Antibody Fv designs against a bacterial Cro/CI family transcriptional regulator

Target sequence: MSRAKRAEAKADPADVAIGARIRLFRKARGLSQQALAEVCGVTFQQIQKYERGANRVSGSMMGRIAKAVDRKIAELHGEIAGDPDDQSSLAKLLELAKSQDVQDTLLIMGELSPRDQKVVLAVARTLRDAS

Starting Fv, with the heavy chain (HC) and light chain (LC) each numbered sequentially: VH: EVQLVQSGAEVKKPGASVKVSCKASGYTFTSYAMYWVRQAPGQGLEWIGEILPLVGYTNFNEKFKSRATLTVDTSTSTAYLELSSLRSEDTAVYYCARPIVDSYWGQGTLVTVSS VL: DIQMTQSPSSLSASVGDRVTITCKASQNINDDLAWFQQKPGKAPKGLIYSATTLASGVPSRFSGSGSGTDFTLTISSLQPEDFATYYCQQMFMSPLTFGQGTKVEIK

Here is the predicted structure of the unmutated complex.
Amino acid sequence: MSRAKRAEAKADPADVAIGARIRLFRKARGLSQQALAEVCGVTFQQIQKYERGANRVSGSMMGRIAKAVDRKIAELHGEIAGDPDDQSSLAKLLELAKSQDVQDTLLIMGELSPRDQKVVLAVARTLRDAS
Amino acid sequence: EVQLVQSGAEVKKPGASVKVSCKASGYTFTSYAMYWVRQAPGQGLEWIGEILPLVGYTNFNEKFKSRATLTVDTSTSTAYLELSSLRSEDTAVYYCARPIVDSYWGQGTLVTVSS
Amino acid sequence: DIQMTQSPSSLSASVGDRVTITCKASQNINDDLAWFQQKPGKAPKGLIYSATTLASGVPSRFSGSGSGTDFTLTISSLQPEDFATYYCQQMFMSPLTFGQGTKVEIK
């Protein structure tokens, strides 16, 4: 495998986690990827790569993204706090995402095929119903 | 409680302009995007554009870009849509909306354009 | 522009029926799709965002599925209050276009 393919297939878990949080916080604010890109001074495709963890977010870009989504940089790194203005299903997801195991599950789920996502969801529903 | 309260109905002649207000409450106004959407009588929904109050970013459906202006007044938590050079086909209910994550919509503002 | 095509344009159904509405995007929009319900004289109400996530306070009989270009809204057991017009909207790329709507009527 080429270095580019191997690097993409083995994206840093920390970068993937940061990317997933960027996507969650962006959606929580009602921003399209295009809107976030414009505010941050990057391309639409670059935001897509950040959200997948395909490109590492620099420290200065981390600050721009955090400001654009009205969150602290620490929250992009995993110290998630609830948004008191948000009474939605996404606010419930963010509260649950304070658990690292839940964050990891969401990230892994995002990497699965639609077929495998359905399998994982079926297992999760079985476990929930058995409790 | 999140609320979006829009200004009242307007009757305009062709060629005039209209400015619809949308006052937000119950949330941090600058932290969320605001969409503007219209619906002609008996027709579907049409996205006009969006504004991000925090930074003043706007983006428009190209159909409206030459005639539409989106602004905010952060001191009153109010968003504005101004549409100029009105035509009869601009007759519609105009909505403001805070999109995504339990979207919240204003009650709508009927703008009627007739001679 | 990304065109969103809903099917059917209208349907007639009875209380208790399973109703399926589809929305097809003219290009890949990932999961950036929302579903709305609108009753006559009222503003639209958000039902589902990110293709599958149920909005707060929306009954569990509503569900969404799909990704890419093909999306489905399902009402598992239609209730009297569900007779309305349903719209999809893509939120992937400006302009953030809506489907033409699907009217669900009493049979």

All structures and binding outcomes here were predicted by a model, and none was measured in an assay.

The first variant combined HC p.Leu54Arg in CDR-H2 with LC p.Phe92Leu in CDR-L3, and predicted binding was improved. HC Leu54 had only grazed target Lys67, whereas the longer, positively charged arginine formed a salt bridge with target Asp70. LC Leu92 kept the phenylalanine's contact with target Phe44 and added packing and a backbone hydrogen bond with target Gln33. Nearby, LC Asp32 gained a salt bridge to target Arg26. Either replacement could have supplied the benefit, and both entered the template, the best design so far.

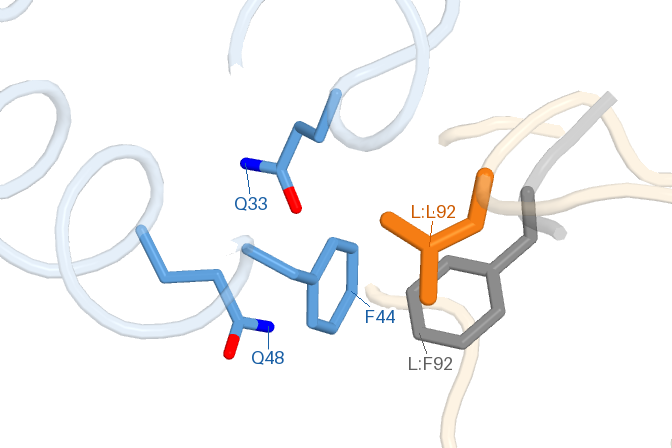
LC p.Phe92Leu beside target Gln33, Phe44 and Gln48, with the old side chain gray, the new one orange and target residues blue. Throughout, dashed lines are the polar contacts of just the one model drawn; the description keeps to bonds found in a majority of the models.

LC p.Ser56Glu in CDR-L2 left predicted binding essentially unchanged. The serine had lain at the fringe of target Gln87 and Ser89, and the glutamate made a hydrogen bond to target Ser89 and a salt bridge to target Lys92. However, backbone hydrogen bonds from HC Thr28 to target Asp85 and from LC Leu54 to target Ser89 disappeared, so gains and losses may have cancelled. The template was kept.

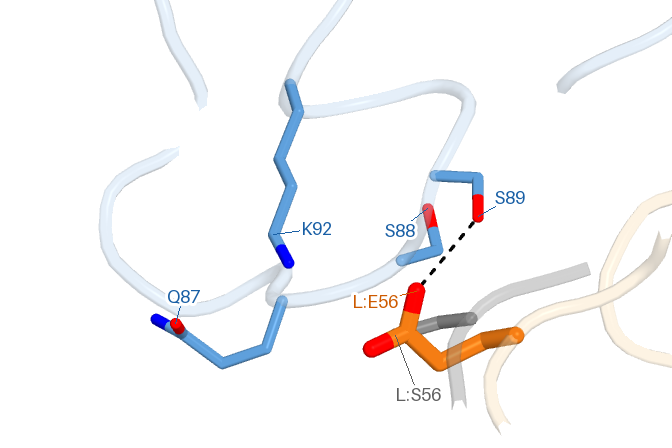
LC p.Ser56Glu with target Gln87, Ser88, Ser89 and Lys92.

A variant carrying HC p.Val101Asp in CDR-H3 and the reversion LC p.Leu92Phe was a poorer predicted binder than the template. HC Val101 had rested against target Ser88, but the aspartate found no stable partner. LC Phe92 still touched target Phe44 while giving up Gln33, and HC Thr28 lost its hydrogen bonding to target Asp85. An unpaired charge is costly to place at an interface, which may explain part of the decline. Neither replacement was retained.

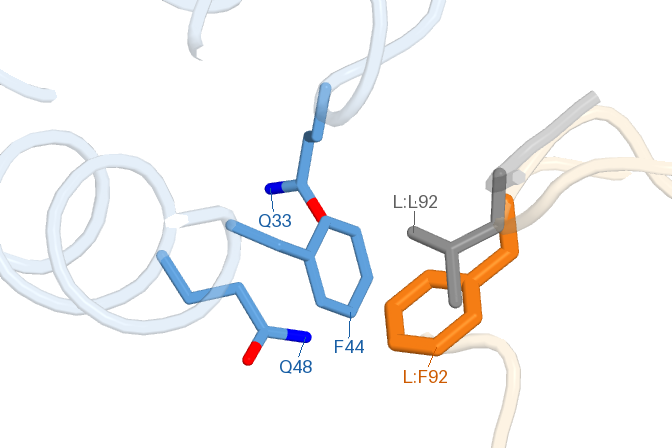
LC p.Leu92Phe with target Gln33, Phe44 and Gln48.

Together, HC p.Ser31Asp in CDR-H1 and HC p.Val101Ile were predicted to destabilize the complex severely. The model could not place this variant reliably, so its contacts were unknown. In the template, HC Ser31 lay against target Arg29 and hydrogen-bonded to target Asp70. An aspartate there would face another carboxylate, making repulsion a plausible cause, although the extra bulk of HC Ile101 near target Ser88 could also have contributed. Both were discarded.

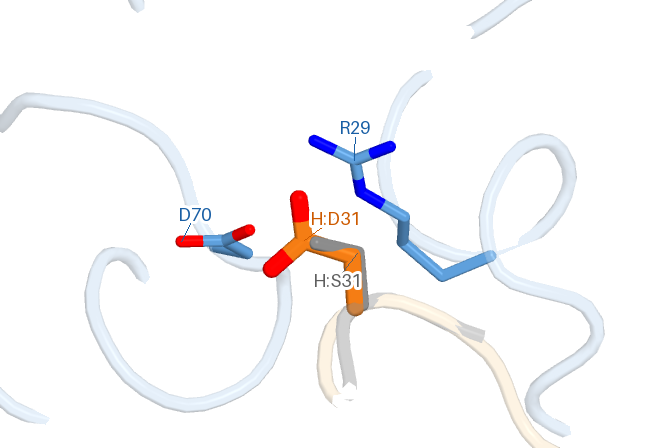
HC p.Ser31Asp with target Arg29 and Asp70, the variant laid onto the earlier design's pose.

Pairing HC p.Tyr57Thr in CDR-H2 with LC p.Leu92Phe reduced predicted binding. The tyrosine had covered Ala35, Glu38 and Val39 on a target helix and hydrogen-bonded to Glu38. The shorter threonine lost that bond and the Ala35 contact. LC Phe92 lay against target Phe44 and Gln48 but again left Gln33. New hydrogen bonds elsewhere, including HC Glu50 to target Ser32, apparently did not compensate, and the template stayed as it was.

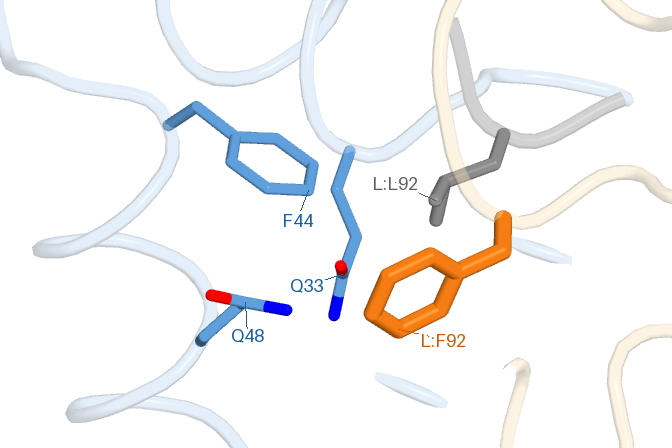
LC p.Leu92Phe near target Gln33, Phe44 and Gln48.

HC p.Pro99Glu in CDR-H3, combined with the framework replacement LC p.Tyr49Phe, gave a design expected to be a weaker binder. The proline had sat against target Gly30, which the glutamate only brushed, and HC Ala33 also lost contact with that glycine. Without its hydroxyl, LC residue 49 no longer reached target Ser89 consistently. A compact, rigid ring probably suited the exposed backbone at Gly30 better than a flexible acid, but the two effects were not separated. The pair was dropped.

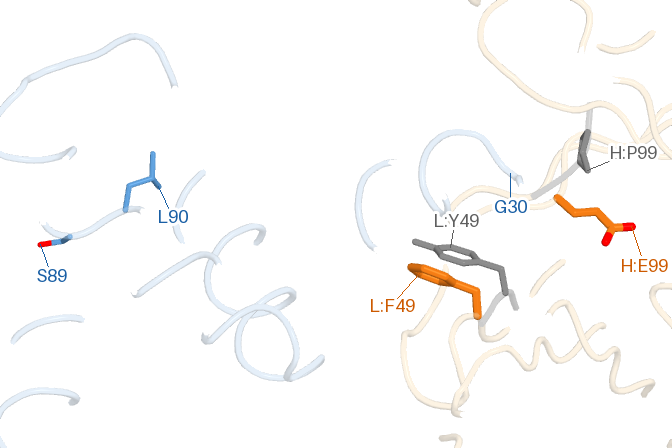
LC p.Tyr49Phe and HC p.Pro99Glu with target Gly30, Ser89 and Leu90.

The variant with HC p.Tyr57Phe and LC p.Met93Ser in CDR-L3 was inferior by the score. Phenylalanine preserved the packing on target Ala35, Glu38 and Val39 but could not hydrogen-bond to Glu38. LC Met93 had reached target Gln34 and Phe44, while the small serine made only glancing contact with target Ser32 and Gln34. Loss of the hydroxyl, of the nonpolar contact with target Phe44, or of both could account for the result. Neither was carried forward.

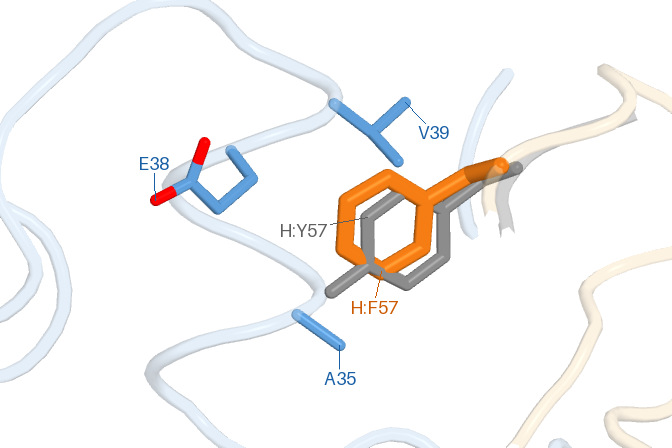
HC p.Tyr57Phe with target Ala35, Glu38 and Val39.

With HC p.Tyr57Gly and HC p.Arg98Tyr in CDR-H3, predicted binding was greatly reduced, and no dependable binding geometry emerged. Glycine removed the whole side chain that had covered target Ala35, Glu38 and Val39. HC Arg98 had made only marginal contact with target Asp85, but an arginine at the base of CDR-H3 often supports the loop's shape, so either change might have been damaging. The template was unaltered.

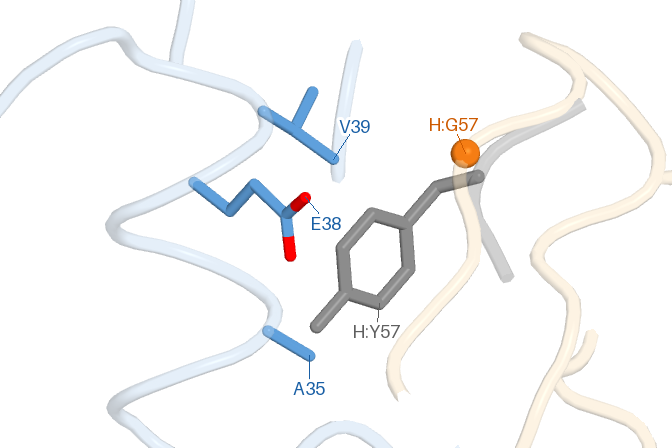
HC p.Tyr57Gly with target Ala35, Glu38 and Val39.

On its own, HC p.Thr28Leu in CDR-H1 produced a poorer predicted binder. The threonine had hydrogen-bonded to target Asp85 through both side chain and backbone, whereas the leucine merely skimmed target Asp70. The Fv shifted on the target, losing the contacts of HC Asp102 with target Ser88 and of LC Leu54 with target Ser89. The larger side chain may have fitted poorly beside these acidic loop residues, and it was not adopted.

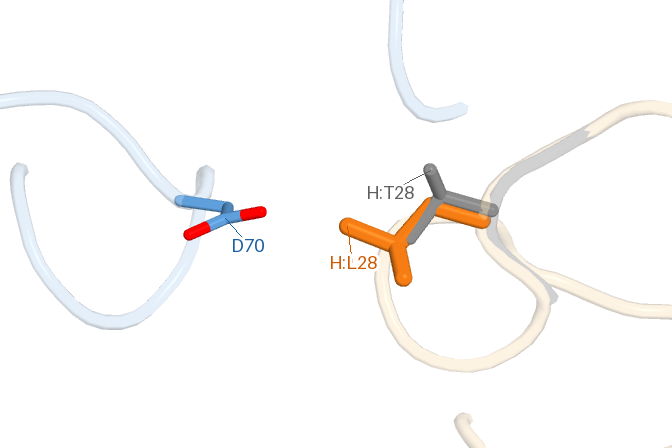
HC p.Thr28Leu with target Asp70, the old binder laid onto the new pose.

HC p.Ala33Val, also alone and in CDR-H1, was predicted to stabilize the complex. Valine kept the backbone hydrogen bond to target Arg29 and the contact with Gly30, and its added methyl groups extended the packing to target Leu31. HC Val101 also came to rest against target Lys27. The gain came despite the loss of several polar links, including LC Asp32 to target Arg26 and LC Leu92 to target Gln33, suggesting that a closer nonpolar fit on this target loop mattered more. This variant became the template.

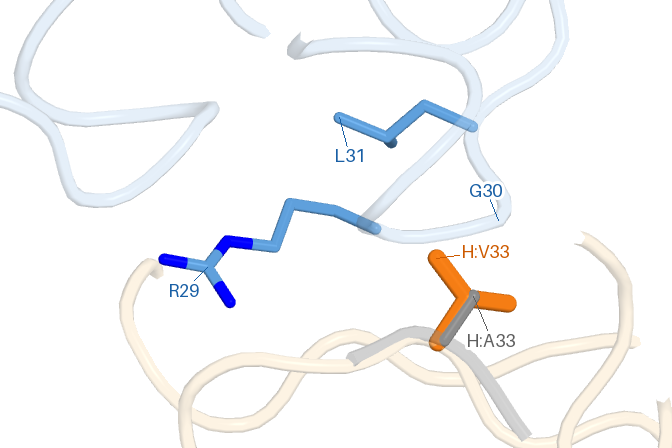
HC p.Ala33Val with target Arg29, Gly30 and Leu31.

Adjacent replacements in CDR-L3, LC p.Met91His and LC p.Leu92Tyr, yielded an expected stronger binder. Residue 91 stayed peripheral, only just reaching target Ser32 in either form. LC Tyr92 gave up the leucine's contact with target Gln33, but lay against target Phe44 and hydrogen-bonded to Gln48. A ring with a polar tip plausibly suited this pairing of an aromatic and an amide, although the histidine's share was not isolated. LC Asp32 lost its salt bridges to target Arg23 and Lys27, so these were apparently dispensable. Both replacements joined the template.

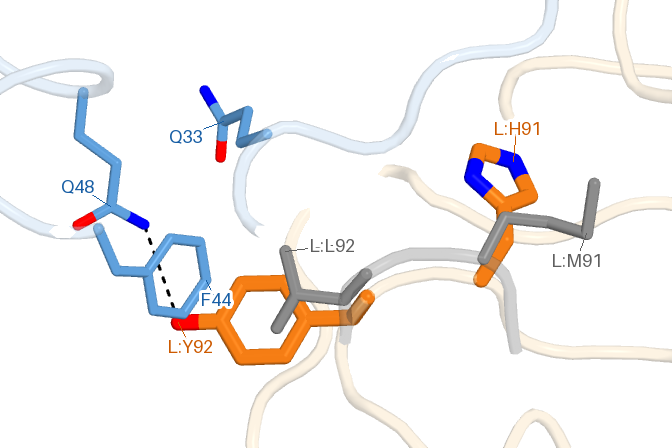
LC p.Leu92Tyr and LC p.Met91His with target Gln33, Phe44 and Gln48.

Introducing HC p.Val55His in CDR-H2 with LC p.Asp31Asn in CDR-L1 reduced predicted binding. The valine had contacted target Val39 and Lys67, but the histidine kept only Val39, and HC Leu52 came away from target Leu31. Neutral LC Asn31 could not maintain the aspartate's salt bridges to target Arg23 and Lys27. With LC Asp32 already disengaged, that charge may have been important, though disturbed CDR-H2 packing was also a possible cause. Neither was kept.

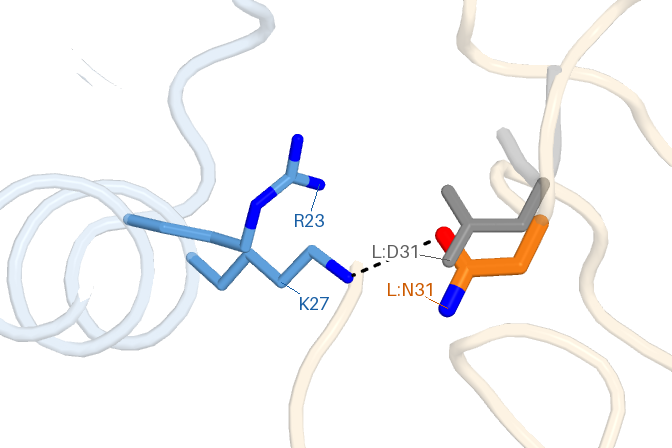
LC p.Asp31Asn with target Arg23 and Lys27.

After HC p.Thr28Val, predicted binding was about the same. Valine matches threonine in shape but lacks the hydroxyl, and it lost the hydrogen bond to target Asp85 without forming another lasting contact. That bond therefore seemed to contribute little in this template, and the earlier leucine result more likely reflected size or shape. Threonine remained.

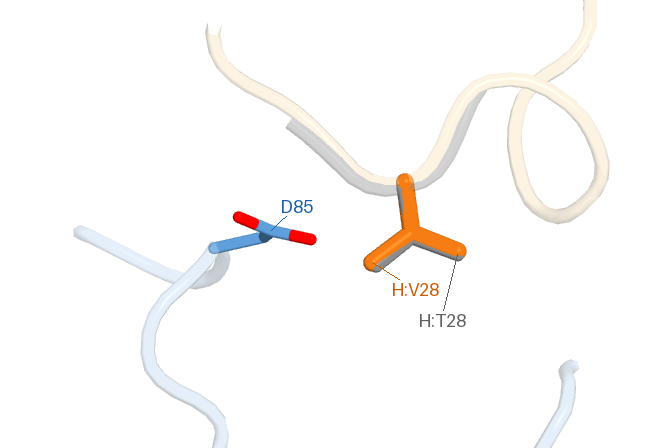
HC p.Thr28Val with target Asp85.

The CDR-H1 pair HC p.Thr28Asn and HC p.Tyr32Asn was inferior to the template by the score. HC Asn28 lost the bond to target Asp85 and made only a faint contact with Asp70. HC Tyr32 had lain across target Ala28 and Arg29 and hydrogen-bonded to Arg29, while the asparagine retained only packing on Arg29. Since the Asp85 bond had appeared expendable, removal of the aromatic ring was the likelier cause, though it was not tested alone. Both were set aside.

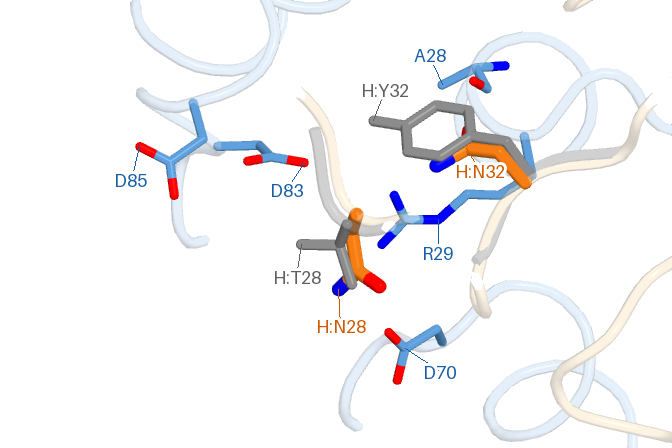
HC p.Tyr32Asn and HC p.Thr28Asn with target Ala28, Arg29, Asp70, Asp83 and Asp85.

Combining HC p.Ile100Pro in CDR-H3 with LC p.Met93Glu was predicted to destabilize the complex. The isoleucine had fitted against target Lys27 and Gly30, but proline, which also constrains the backbone, held no consistent contact. LC Glu93 only grazed target Gln34 and Phe44, where methionine had packed against the Phe44 ring. Each replacement removed a nonpolar contact, a probable reason for the decline, and the template was retained.

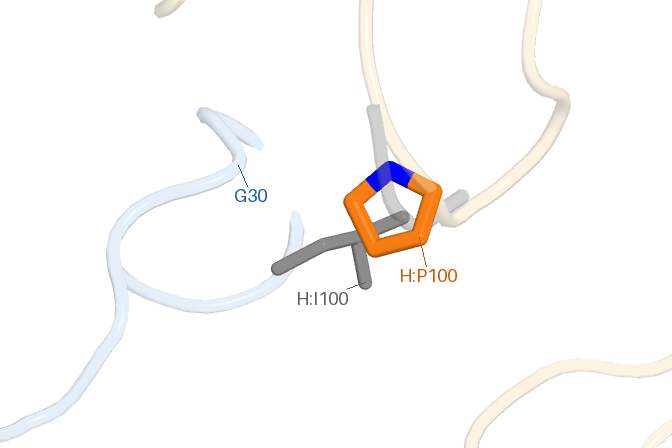
HC p.Ile100Pro with target Gly30, the old binder laid onto the new pose.

A variant with HC p.Val33Leu and HC p.Val101Asp was expected to bind more weakly. HC Leu33 kept the backbone bond to target Arg29 and the Gly30 contact but lost target Leu31, so a longer side chain did not extend the packing. HC Val101 had nestled against target Lys27 and Leu90, whereas the aspartate hardly engaged target Lys27 and Ala28 and formed no salt bridge. Valine's branched, nonpolar shape may have fitted better at either site. Neither replacement was adopted.

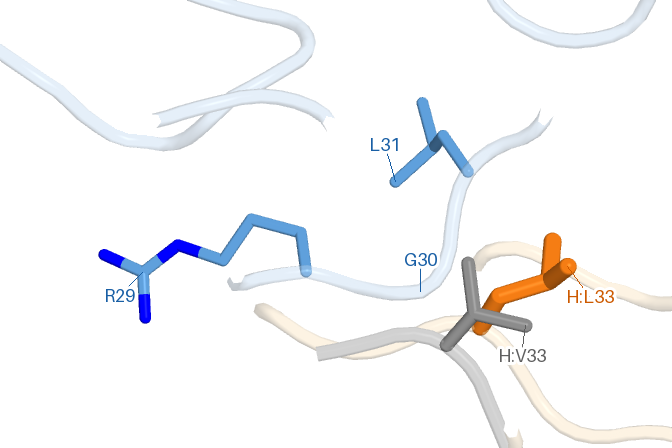
HC p.Val33Leu with target Arg29, Gly30 and Leu31.

The best design overall carried HC p.Ala33Val, HC p.Leu54Arg, LC p.Met91His and LC p.Leu92Tyr. It was a far better predicted binder than the starting Fv, and its interface was modelled with confidence.

Final sequence: VH: EVQLVQSGAEVKKPGASVKVSCKASGYTFTSYVMYWVRQAPGQGLEWIGEILPRVGYTNFNEKFKSRATLTVDTSTSTAYLELSSLRSEDTAVYYCARPIVDSYWGQGTLVTVSS VL: DIQMTQSPSSLSASVGDRVTITCKASQNINDDLAWFQQKPGKAPKGLIYSATTLASGVPSRFSGSGSGTDFTLTISSLQPEDFATYYCQQHYMSPLTFGQGTKVEIK

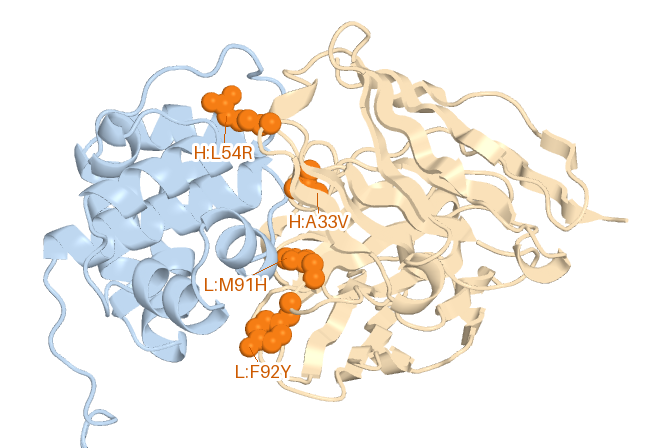
The whole final complex, with the target pale blue, the binder pale orange and side chains that differ from the start as orange spheres.

The predictions favored a close fit around target Lys27 to Leu31, where a helix ends in a loop. This called for aromatic HC Tyr32 and nonpolar HC Val33, Leu52, Pro99, Ile100 and Val101, with valine at position 33 the only gain traced to a single replacement. On the neighboring target helices, they favored HC Tyr57 over Ala35, Glu38 and Val39, HC Val55 against Val39 and Lys67, LC Met93 against Phe44, and LC Tyr92 reaching both Phe44 and Gln48. The preferred designs also matched the flanking charges, with HC Arg54 and the small, neutral HC Ser31 facing target Asp70, and LC Asp31 facing target Arg23 and Lys27.

The predictions disfavored leucine at HC 28, although threonine and valine were comparable there. They also disfavored variants that placed acids at HC 31, 99 or 101 or at LC 93, or that gave up HC Tyr32, Tyr57 or Ile100, although this evidence came from paired replacements. An extra salt bridge at the edge, as from LC Glu56, brought no predicted benefit.